# Designing a minibinder against Helicobacter ribosomal RNA small subunit methyltransferase G

The target was ribosomal RNA small subunit methyltransferase G from Helicobacter.

Target sequence: MNLSTLAPYIDKNLDLQTIKQNLNLYTTILLEWNQTHNLTGAQSAQDIQKNIIDSLYPLCFLRDFELCLDVGSGAGFPAIALAIAKPKQEFILSEPRAKRAAFLLFVKQKLKLHNIHIEKKSIQEIHTKADLITSRAVMPTSKLLHLCSKNLTHNGYYLLYKGELSATLPNNLKSQIFKRDERIYLYIKGEI

Starting binder sequence: MTEKERLRREIVALYRRYERRDKEFSDIFVRFFNSPPLESLDEESLREMLEFFRELERDDDDR

Modelled complex:
Amino acid sequence: MNLSTLAPYIDKNLDLQTIKQNLNLYTTILLEWNQTHNLTGAQSAQDIQKNIIDSLYPLCFLRDFELCLDVGSGAGFPAIALAIAKPKQEFILSEPRAKRAAFLLFVKQKLKLHNIHIEKKSIQEIHTKADLITSRAVMPTSKLLHLCSKNLTHNGYYLLYKGELSATLPNNLKSQIFKRDERIYLYIKGEI
Amino acid sequence: MTEKERLRREIVALYRRYERRDKEFSDIFVRFFNSPPLESLDEESLREMLEFFRELERDDDDR
Repeated sequence: MNLSTLAPYIDKNLDLQTIKQNLNLYTTILLEWNQTHNLTGAQSAQDIQKNIIDSLYPLCFLRDFELCLDVGSGAGFPAIALAIAKPKQEFILSEPRAKRAAFLLFVKQKLKLHNIHIEKKSIQEIHTKADLITSRAVMPTSKLLHLCSKNLTHNGYYLLYKGELSATLPNNLKSQIFKRDERIYLYIKGEI
Repeated sequence: MTEKERLRREIVALYRRYERRDKEFSDIFVRFFNSPPLESLDEESLREMLEFFRELERDDDDR
């Protein structure tokens, strides 16, 4: 996996080779589980690695954060990839579906990702506040912002992974749009 | 008996209950036993694993 363009934005206290090894192990685990459990639509190691790079690209523009709450974590995009690259930051993964949550716990334990906490809960059941909220869920942007507003700290941001720019941006919040290949990233500052 | 031994015994007991109830869930459980082996997990990982699967058992019992 080629991380050379992202290397300046990855935690300098971990060598890049260790991060690559963990991302490759995550890829192998996901491929194996996906054969029997349909965790993701990705069909190959190359597809998974593309999703990992897409997950990590925001490290080029994200502000510093201490706690990320990932909504609808699914097969672990973006949160598992981000947590491997940012071992000093904490991640809470909200995933209510048992099979997907079990997969995330398995990856955490296999890779010894001590900075990850899996909650087998929907976002409505989580009361923790975070300074970064991530999601790649297909939920409309306005609904996601409504459900998660209670979970964002005063100066926190939303980072939403979108496949297309059909989503309506909030009029009352400061927003930036970033693009890489087919991926669109909505970076939205929460209410003051 | 150590706290880790107690936790492992509870995890095995929970697996035996689920082995008879739900093959898909049982297959997921077995993956946790073999990678890494249960004997190699620290106490916090064992507690986390046990708490997670107890939560699944409670949710399944409520259906």

All the structures and binding outcomes here came from computation, and none was measured.

## The aromatic contacts

The first candidate changed the binder's phenylalanine 52 to serine. In the starting design, which served as the reference, this ring on helix 3 rested against the target's Ala101, Ala102, Leu105 and Lys120. The modelled interaction became much weaker. The candidate could not be placed reliably on the target, probably because a small polar serine cannot cover the greasy patch that the ring had occupied.

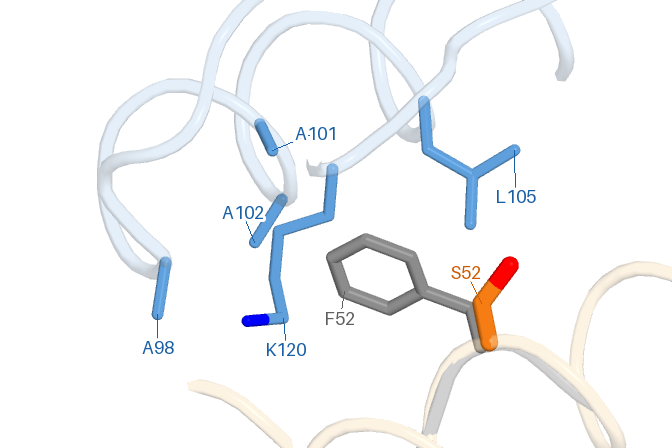
Phenylalanine 52 to serine, laid onto the earlier design's pose near the target's Ala101, Ala102, Leu105 and Lys120, with the old side chain gray, the new one orange and target residues blue. In every panel, a dashed line is a polar contact in that particular model; the text counts only contacts that most of the models share.

On binder helix 2, the next substitution was phenylalanine 32 to tyrosine. The original ring touched the target's Ala102, Leu105 and Phe106. Adding a hydroxyl weakened the predicted interaction sharply. Tyr32 kept Leu105 and Phe106 but lost Ala102, and the binder's Ile28 lost contact with the target's Lys99. This nonpolar site may have neither room nor a hydrogen-bonding partner for the hydroxyl.

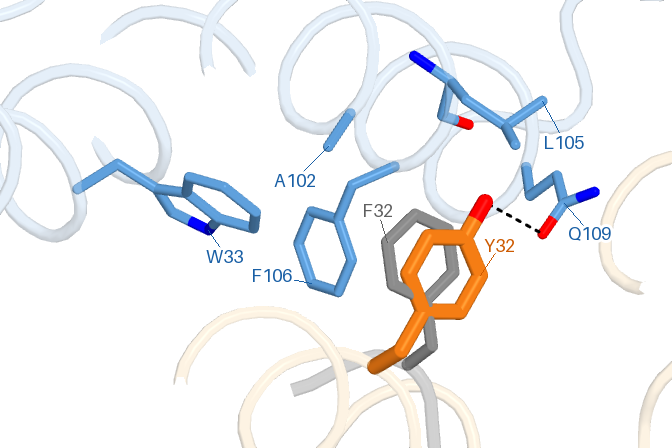
Phenylalanine 32 to tyrosine, beside the target's Ala102, Leu105 and Phe106.

## Helix 3 and the target's lysines

Two binder substitutions then came together: leucine 41 to glutamine and glutamate 48 to leucine. Leu41, in a loop, only grazed the target's Gln109, while Glu48 lay against Lys108 and formed a salt bridge with it. The modelled interaction was far weaker, and no dependable binding arrangement emerged. Losing the charge pair is a plausible cause, though a polar residue at 41 could also have unsettled the loop.

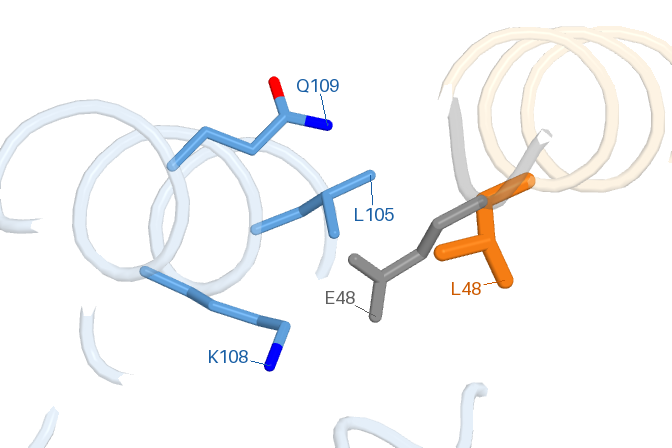
Glutamate 48 to leucine, near the target's Leu105, Lys108 and Gln109.

Another candidate combined phenylalanine 52 to methionine with leucine 56 to aspartate. Phe52 covered the patch around the target's Ala101, Ala102 and Leu105, and Leu56 touched Ala98 and Lys120. Predicted binding fell steeply, leaving the binder's position uncertain. Trading a flat ring for a flexible chain and putting a charge beside Ala98 could each have hurt, and their effects could not be separated.

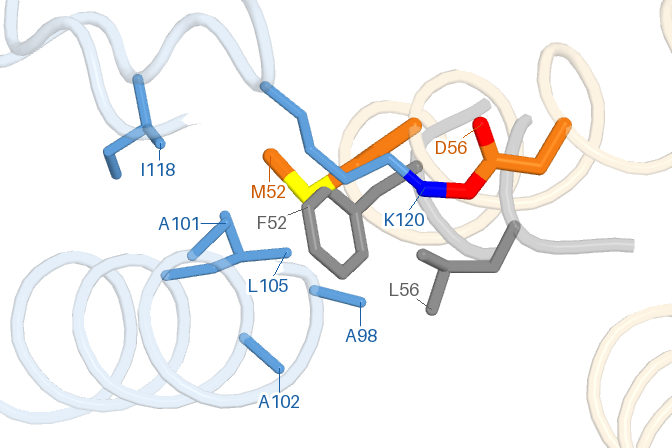
Phenylalanine 52 to methionine and leucine 56 to aspartate, with the target's Ala98, Ala101, Ala102, Leu105 and Lys120.

Next, the binder's leucine 56 was changed to phenylalanine on its own, again replacing the side chain that met the target's Ala98 and Lys120. The modelled interaction stayed about the same, so the reference was kept. Phe56 touched Ala98 but no longer Lys120. The position apparently accepted a larger hydrophobic group without profiting from it.

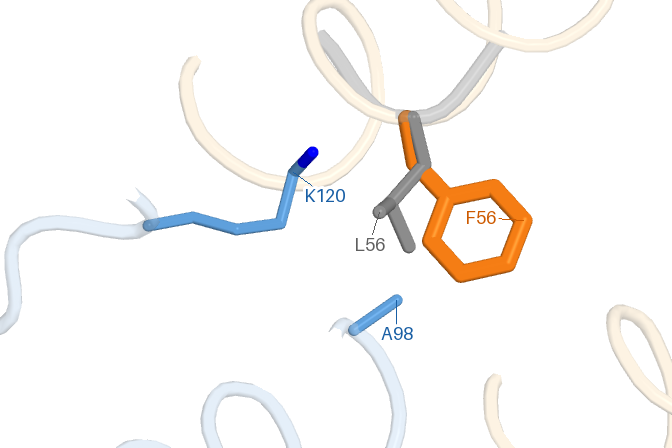
Leucine 56 to phenylalanine, next to the target's Ala98 and Lys120.

## Around the loop between helices 2 and 3

The following candidate changed the binder's serine 35 to tyrosine and serine 45 to leucine. Ser35 touched the target's Phe106 and hydrogen-bonded to Lys110, while Ser45 made a backbone hydrogen bond with Gln109. Together, the substitutions made the modelled interaction weaker.

Tyr35 lay against Lys110 and still bonded to it, but left Phe106. Leu45 kept the backbone bond and touched the target's Lys108, Gln109, Lys112 and His114. The binder's Pro36, Ser40 and Leu41 gained contacts too. The broader footprint does not explain the decline, and neither substitution could be singled out.

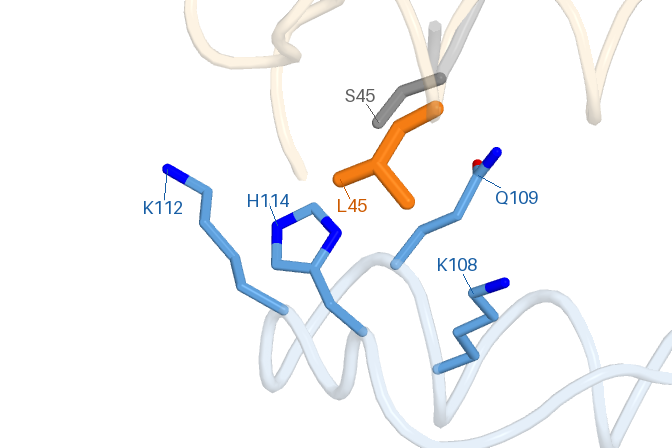
Serine 45 to leucine, among the target's Lys108, Gln109, Lys112 and His114.

The binder's serine 35 was then changed to tryptophan alone, at the same spot beside the target's Phe106 and Lys110. Predicted binding was essentially unchanged, and the substitution was not carried forward. Trp35 reached the target's Leu25, Ile29 and Lys110, with a backbone hydrogen bond to the lysine, and the binder's Pro36 settled against Lys110. These gains may simply have offset the lost contact with Phe106.

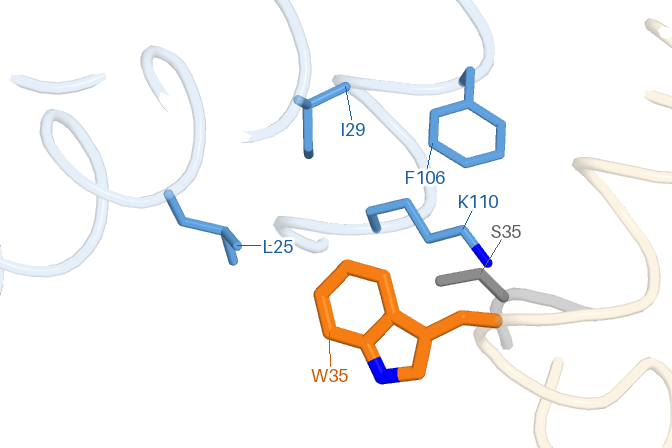
Serine 35 to tryptophan, with the target's Leu25, Ile29, Phe106 and Lys110.

One residue along, the binder's proline 36 was changed to leucine. The proline sat in the loop and made only glancing contact with the target's Lys110. The modelled interaction grew stronger, and this candidate became the reference. Leu36 nestled against Phe106, Gln109 and Lys110, although the binder's Ser35 gave up a hydrogen bond to Lys110. Leucine probably reached nonpolar surface that the compact proline ring could not, including the carbon stretches of the glutamine and lysine.

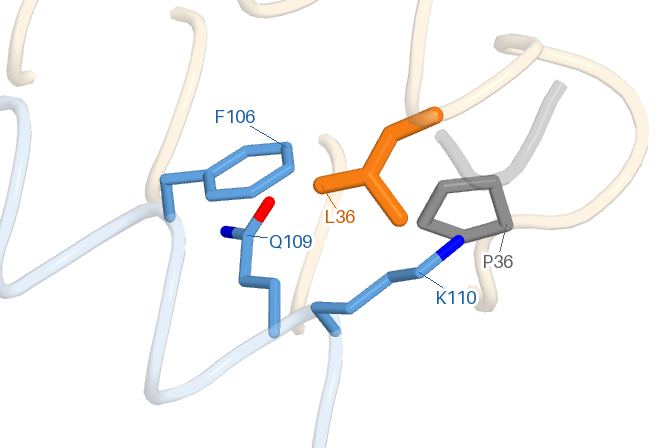
Proline 36 to leucine, facing the target's Phe106, Gln109 and Lys110.

## The two ends of the interface

With Leu36 in place, a candidate paired serine 35 to glycine with aspartate 59 to glutamate. The binder's Ser35 touched the target's Phe106 and had a backbone hydrogen bond with Lys110, while Asp59 formed a salt bridge with Lys120. The pair strengthened the predicted interaction, and both substitutions entered the reference.

Gly35 kept the backbone bond but no longer met Phe106, and Glu59 kept the salt bridge. Glycine may have eased the turn into the loop, or the longer glutamate may have reached its lysine more comfortably. The contacts did not show which mattered.

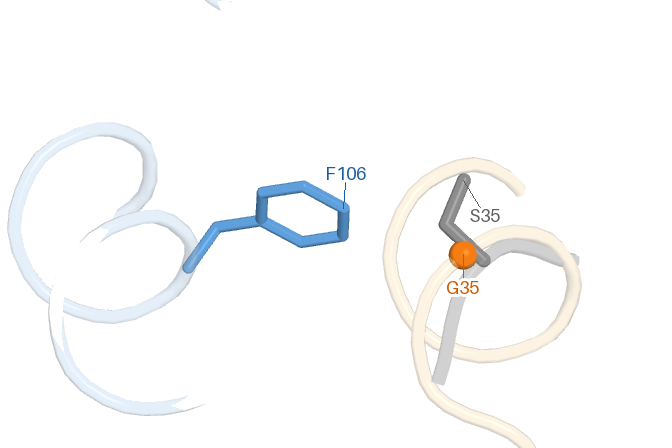
Serine 35 to glycine, near the target's Phe106.

Then came isoleucine 28 to glutamine together with glutamate 59 to tryptophan. In the current reference, the binder's Ile28 only brushed the target's Lys99 and Ala102, and Glu59 paired with Lys120. The result was a much weaker modelled interaction.

Gln28 touched the target's Trp33, His37 and Lys99 and hydrogen-bonded to the Lys99 backbone, but Trp59 hardly met Lys120. The binder's Phe29 picked up Ala102, while its Phe32 lost Ala102, Phe52 lost Lys120, and Arg31 lost a hydrogen bond to His37. The missing salt bridge and the shifted rings could both have contributed, with no way to assign the damage to one substitution.

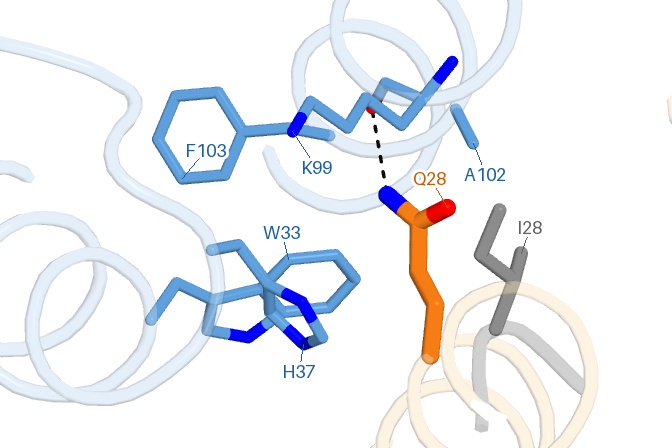
Isoleucine 28 to glutamine, surrounded by the target's Trp33, His37, Lys99 and Ala102.

## Along the target helix from Leu105 to Lys110

The binder's glutamate 48 was next changed to valine. By now Glu48 rested against the target's Leu105 and Lys108, formed a salt bridge with Lys108 and hydrogen-bonded to Gln109. The modelled interaction weakened greatly. Val48 only skimmed Leu105 and Gln109. Short and uncharged, it presumably could supply neither the reach nor the polar bonds of glutamate.

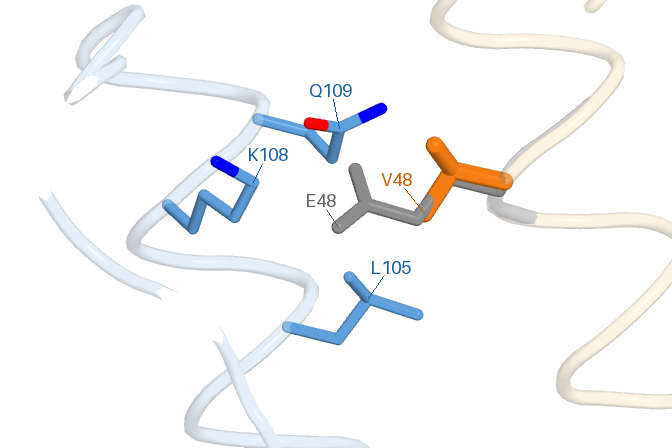
Glutamate 48 to valine, opposite the target's Leu105, Lys108 and Gln109.

A further candidate changed the binder's leucine 36 to phenylalanine and glutamate 59 to aspartate. Leu36 sat against the target's Phe106, Gln109 and Lys110, and Glu59 made the salt bridge with Lys120. Predicted binding came out weaker. Both new residues kept the same partners, so the contacts offer no explanation. A rigid ring may have fitted less well, or the shorter acid may have paired less favorably.

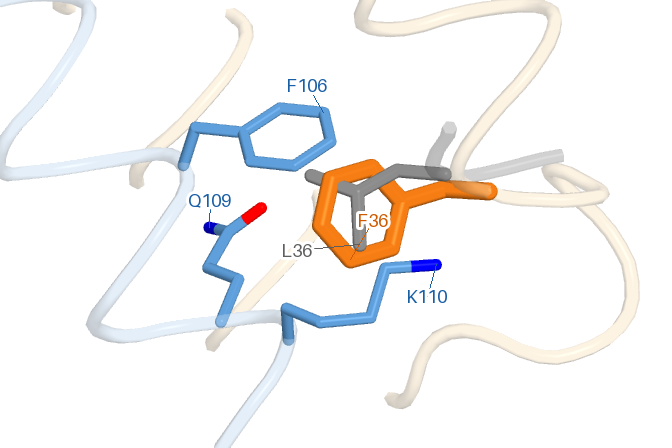
Leucine 36 to phenylalanine, beside the target's Phe106, Gln109 and Lys110.

Back on binder helix 3, glutamate 48 was changed to methionine, replacing the residue that engaged the target's Leu105, Lys108 and Gln109. A large drop in the modelled interaction followed. Met48 still lay against Leu105 and Lys108, but the salt bridge and hydrogen bond were gone. The binder's Ser45 also exchanged its backbone bond with Gln109 for a side-chain one. Since methionine preserved the packing and still fared about as poorly as valine, glutamate's charge and polar bonds were probably what counted.

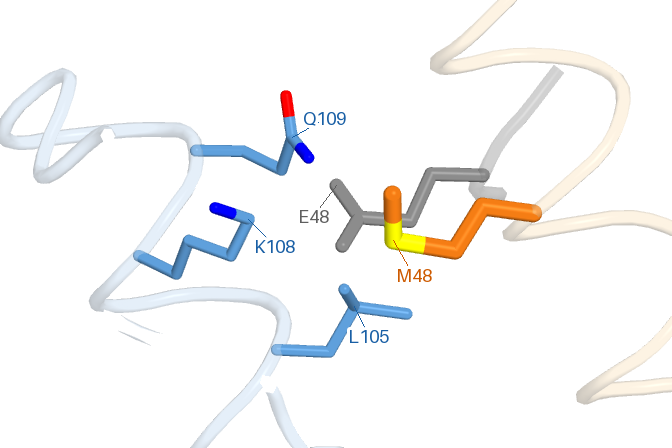
Glutamate 48 to methionine, with the target's Leu105, Lys108 and Gln109.

The next substitution, leucine 36 to proline, restored the binder's starting residue where leucine had been touching the target's Phe106, Gln109 and Lys110. It left the modelled interaction far weaker. Pro36 held no lasting contact with the target. The binder also lost the backbone hydrogen bond between its Gly35 and Lys110, and the bond between its Glu48 and Gln109. Leu36 therefore seemed to steady neighboring interactions as well as make its own.

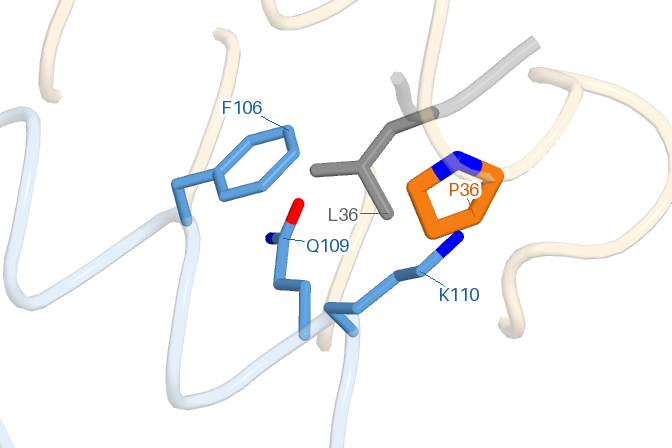
Leucine 36 to proline, near the target's Phe106, Gln109 and Lys110.

## The target-facing side of helix 3

Methionine 49 to glutamine and glutamate 55 to glutamine were introduced together. The binder's Met49 made only faint contact with the target's Leu105 and Gln109, and Glu55 leaned on Lys120. The modelled interaction got stronger, making this candidate the new reference.

Gln49 hydrogen-bonded to Gln109, while Gln55 stayed against Lys120 and bonded to its backbone. On helix 2, the binder's Asp27 took over from Arg31 in hydrogen-bonding to the target's His37, and Ile28 gained contact with Trp33 and His37. A glutamine amide can both donate and accept hydrogen bonds, which may have suited these polar partners, but neither substitution was tested alone.

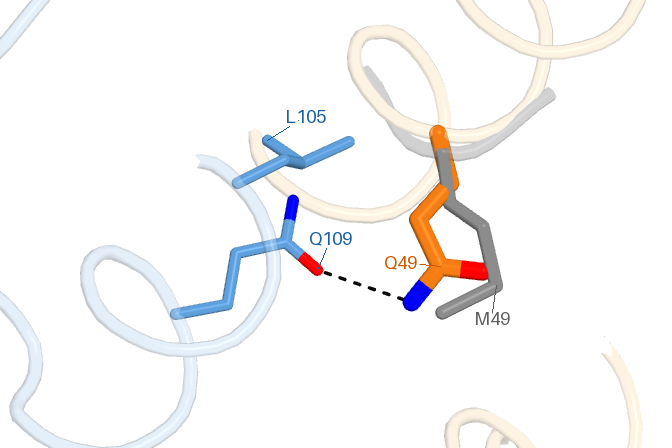
Methionine 49 to glutamine, next to the target's Leu105 and Gln109.

Another pairing changed the binder's glutamate 48 to glutamine and phenylalanine 52 to alanine. Glu48 touched the target's Leu105 and bonded to Lys108 and Gln109, while Phe52 covered Ala101, Ala102, Leu105 and Lys120. The predicted interaction became far weaker, and the candidate had no trustworthy placement on the target. Removing the charge and the ring at once probably cost two important anchors, though their shares were unknown.

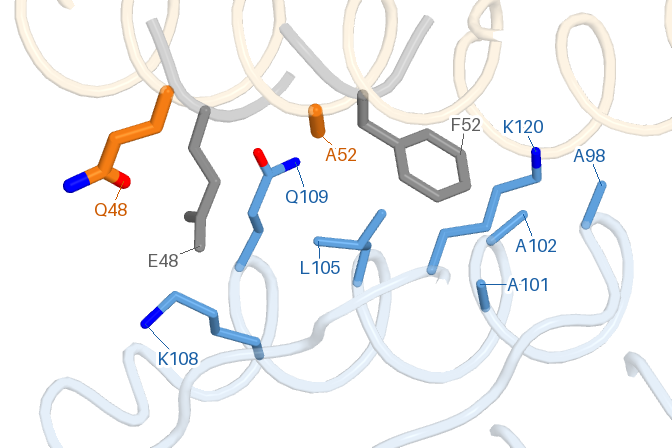
Glutamate 48 to glutamine and phenylalanine 52 to alanine, with the target's Ala101, Ala102, Leu105, Lys108, Gln109 and Lys120.

## What this target wants from a binder

The best design carried five substitutions: serine 35 to glycine, proline 36 to leucine, methionine 49 to glutamine, glutamate 55 to glutamine and aspartate 59 to glutamate. Its modelled interaction was far stronger than that of the starting design, and its interface was predicted with confidence.

Final binder sequence: MTEKERLRREIVALYRRYERRDKEFSDIFVRFFNGLPLESLDEESLREQLEFFRQLEREDDDR

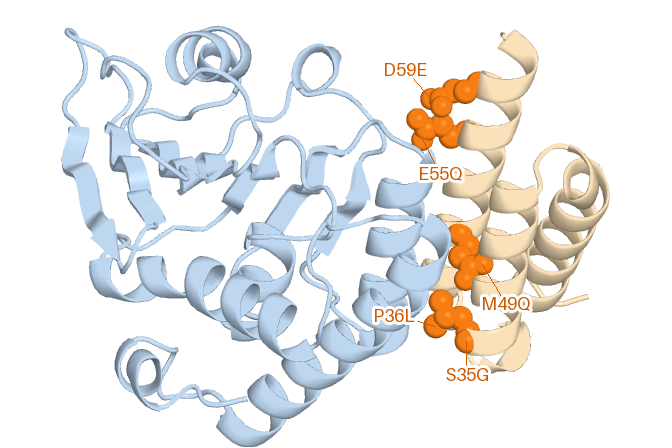
The whole final complex, with the target pale blue, the binder pale orange and the side chains that differ from the start as orange spheres.

The predictions favor a hydrophobic center, with the binder's Phe32 and Phe52 covering the target's Ala101, Ala102, Leu105 and Phe106. Leucine at binder position 36 extends that cover toward Gln109 and Lys110, and either leucine or phenylalanine suits position 56, beside Ala98.

Around this center, they favor polar side chains with specific partners, above all the binder's Glu48 against the target's Lys108 and Gln109. An acid at 59 for Lys120, glutamines at 49 and 55, and glycine at 35 also belong to the preferred design, though the evidence for them came from paired substitutions. The binder's Glu24, Asp27, Ile28 and Arg31 complete the interface along the target's Lys99, Trp33, Thr36 and His37.

The predictions argue against tyrosine at binder position 32, proline at 36, a small side chain at 52 and an uncharged one at 48. Extra bulk at 35 or 45 brought new contacts without stronger predicted binding, so a larger footprint alone is no reason to keep a substitution.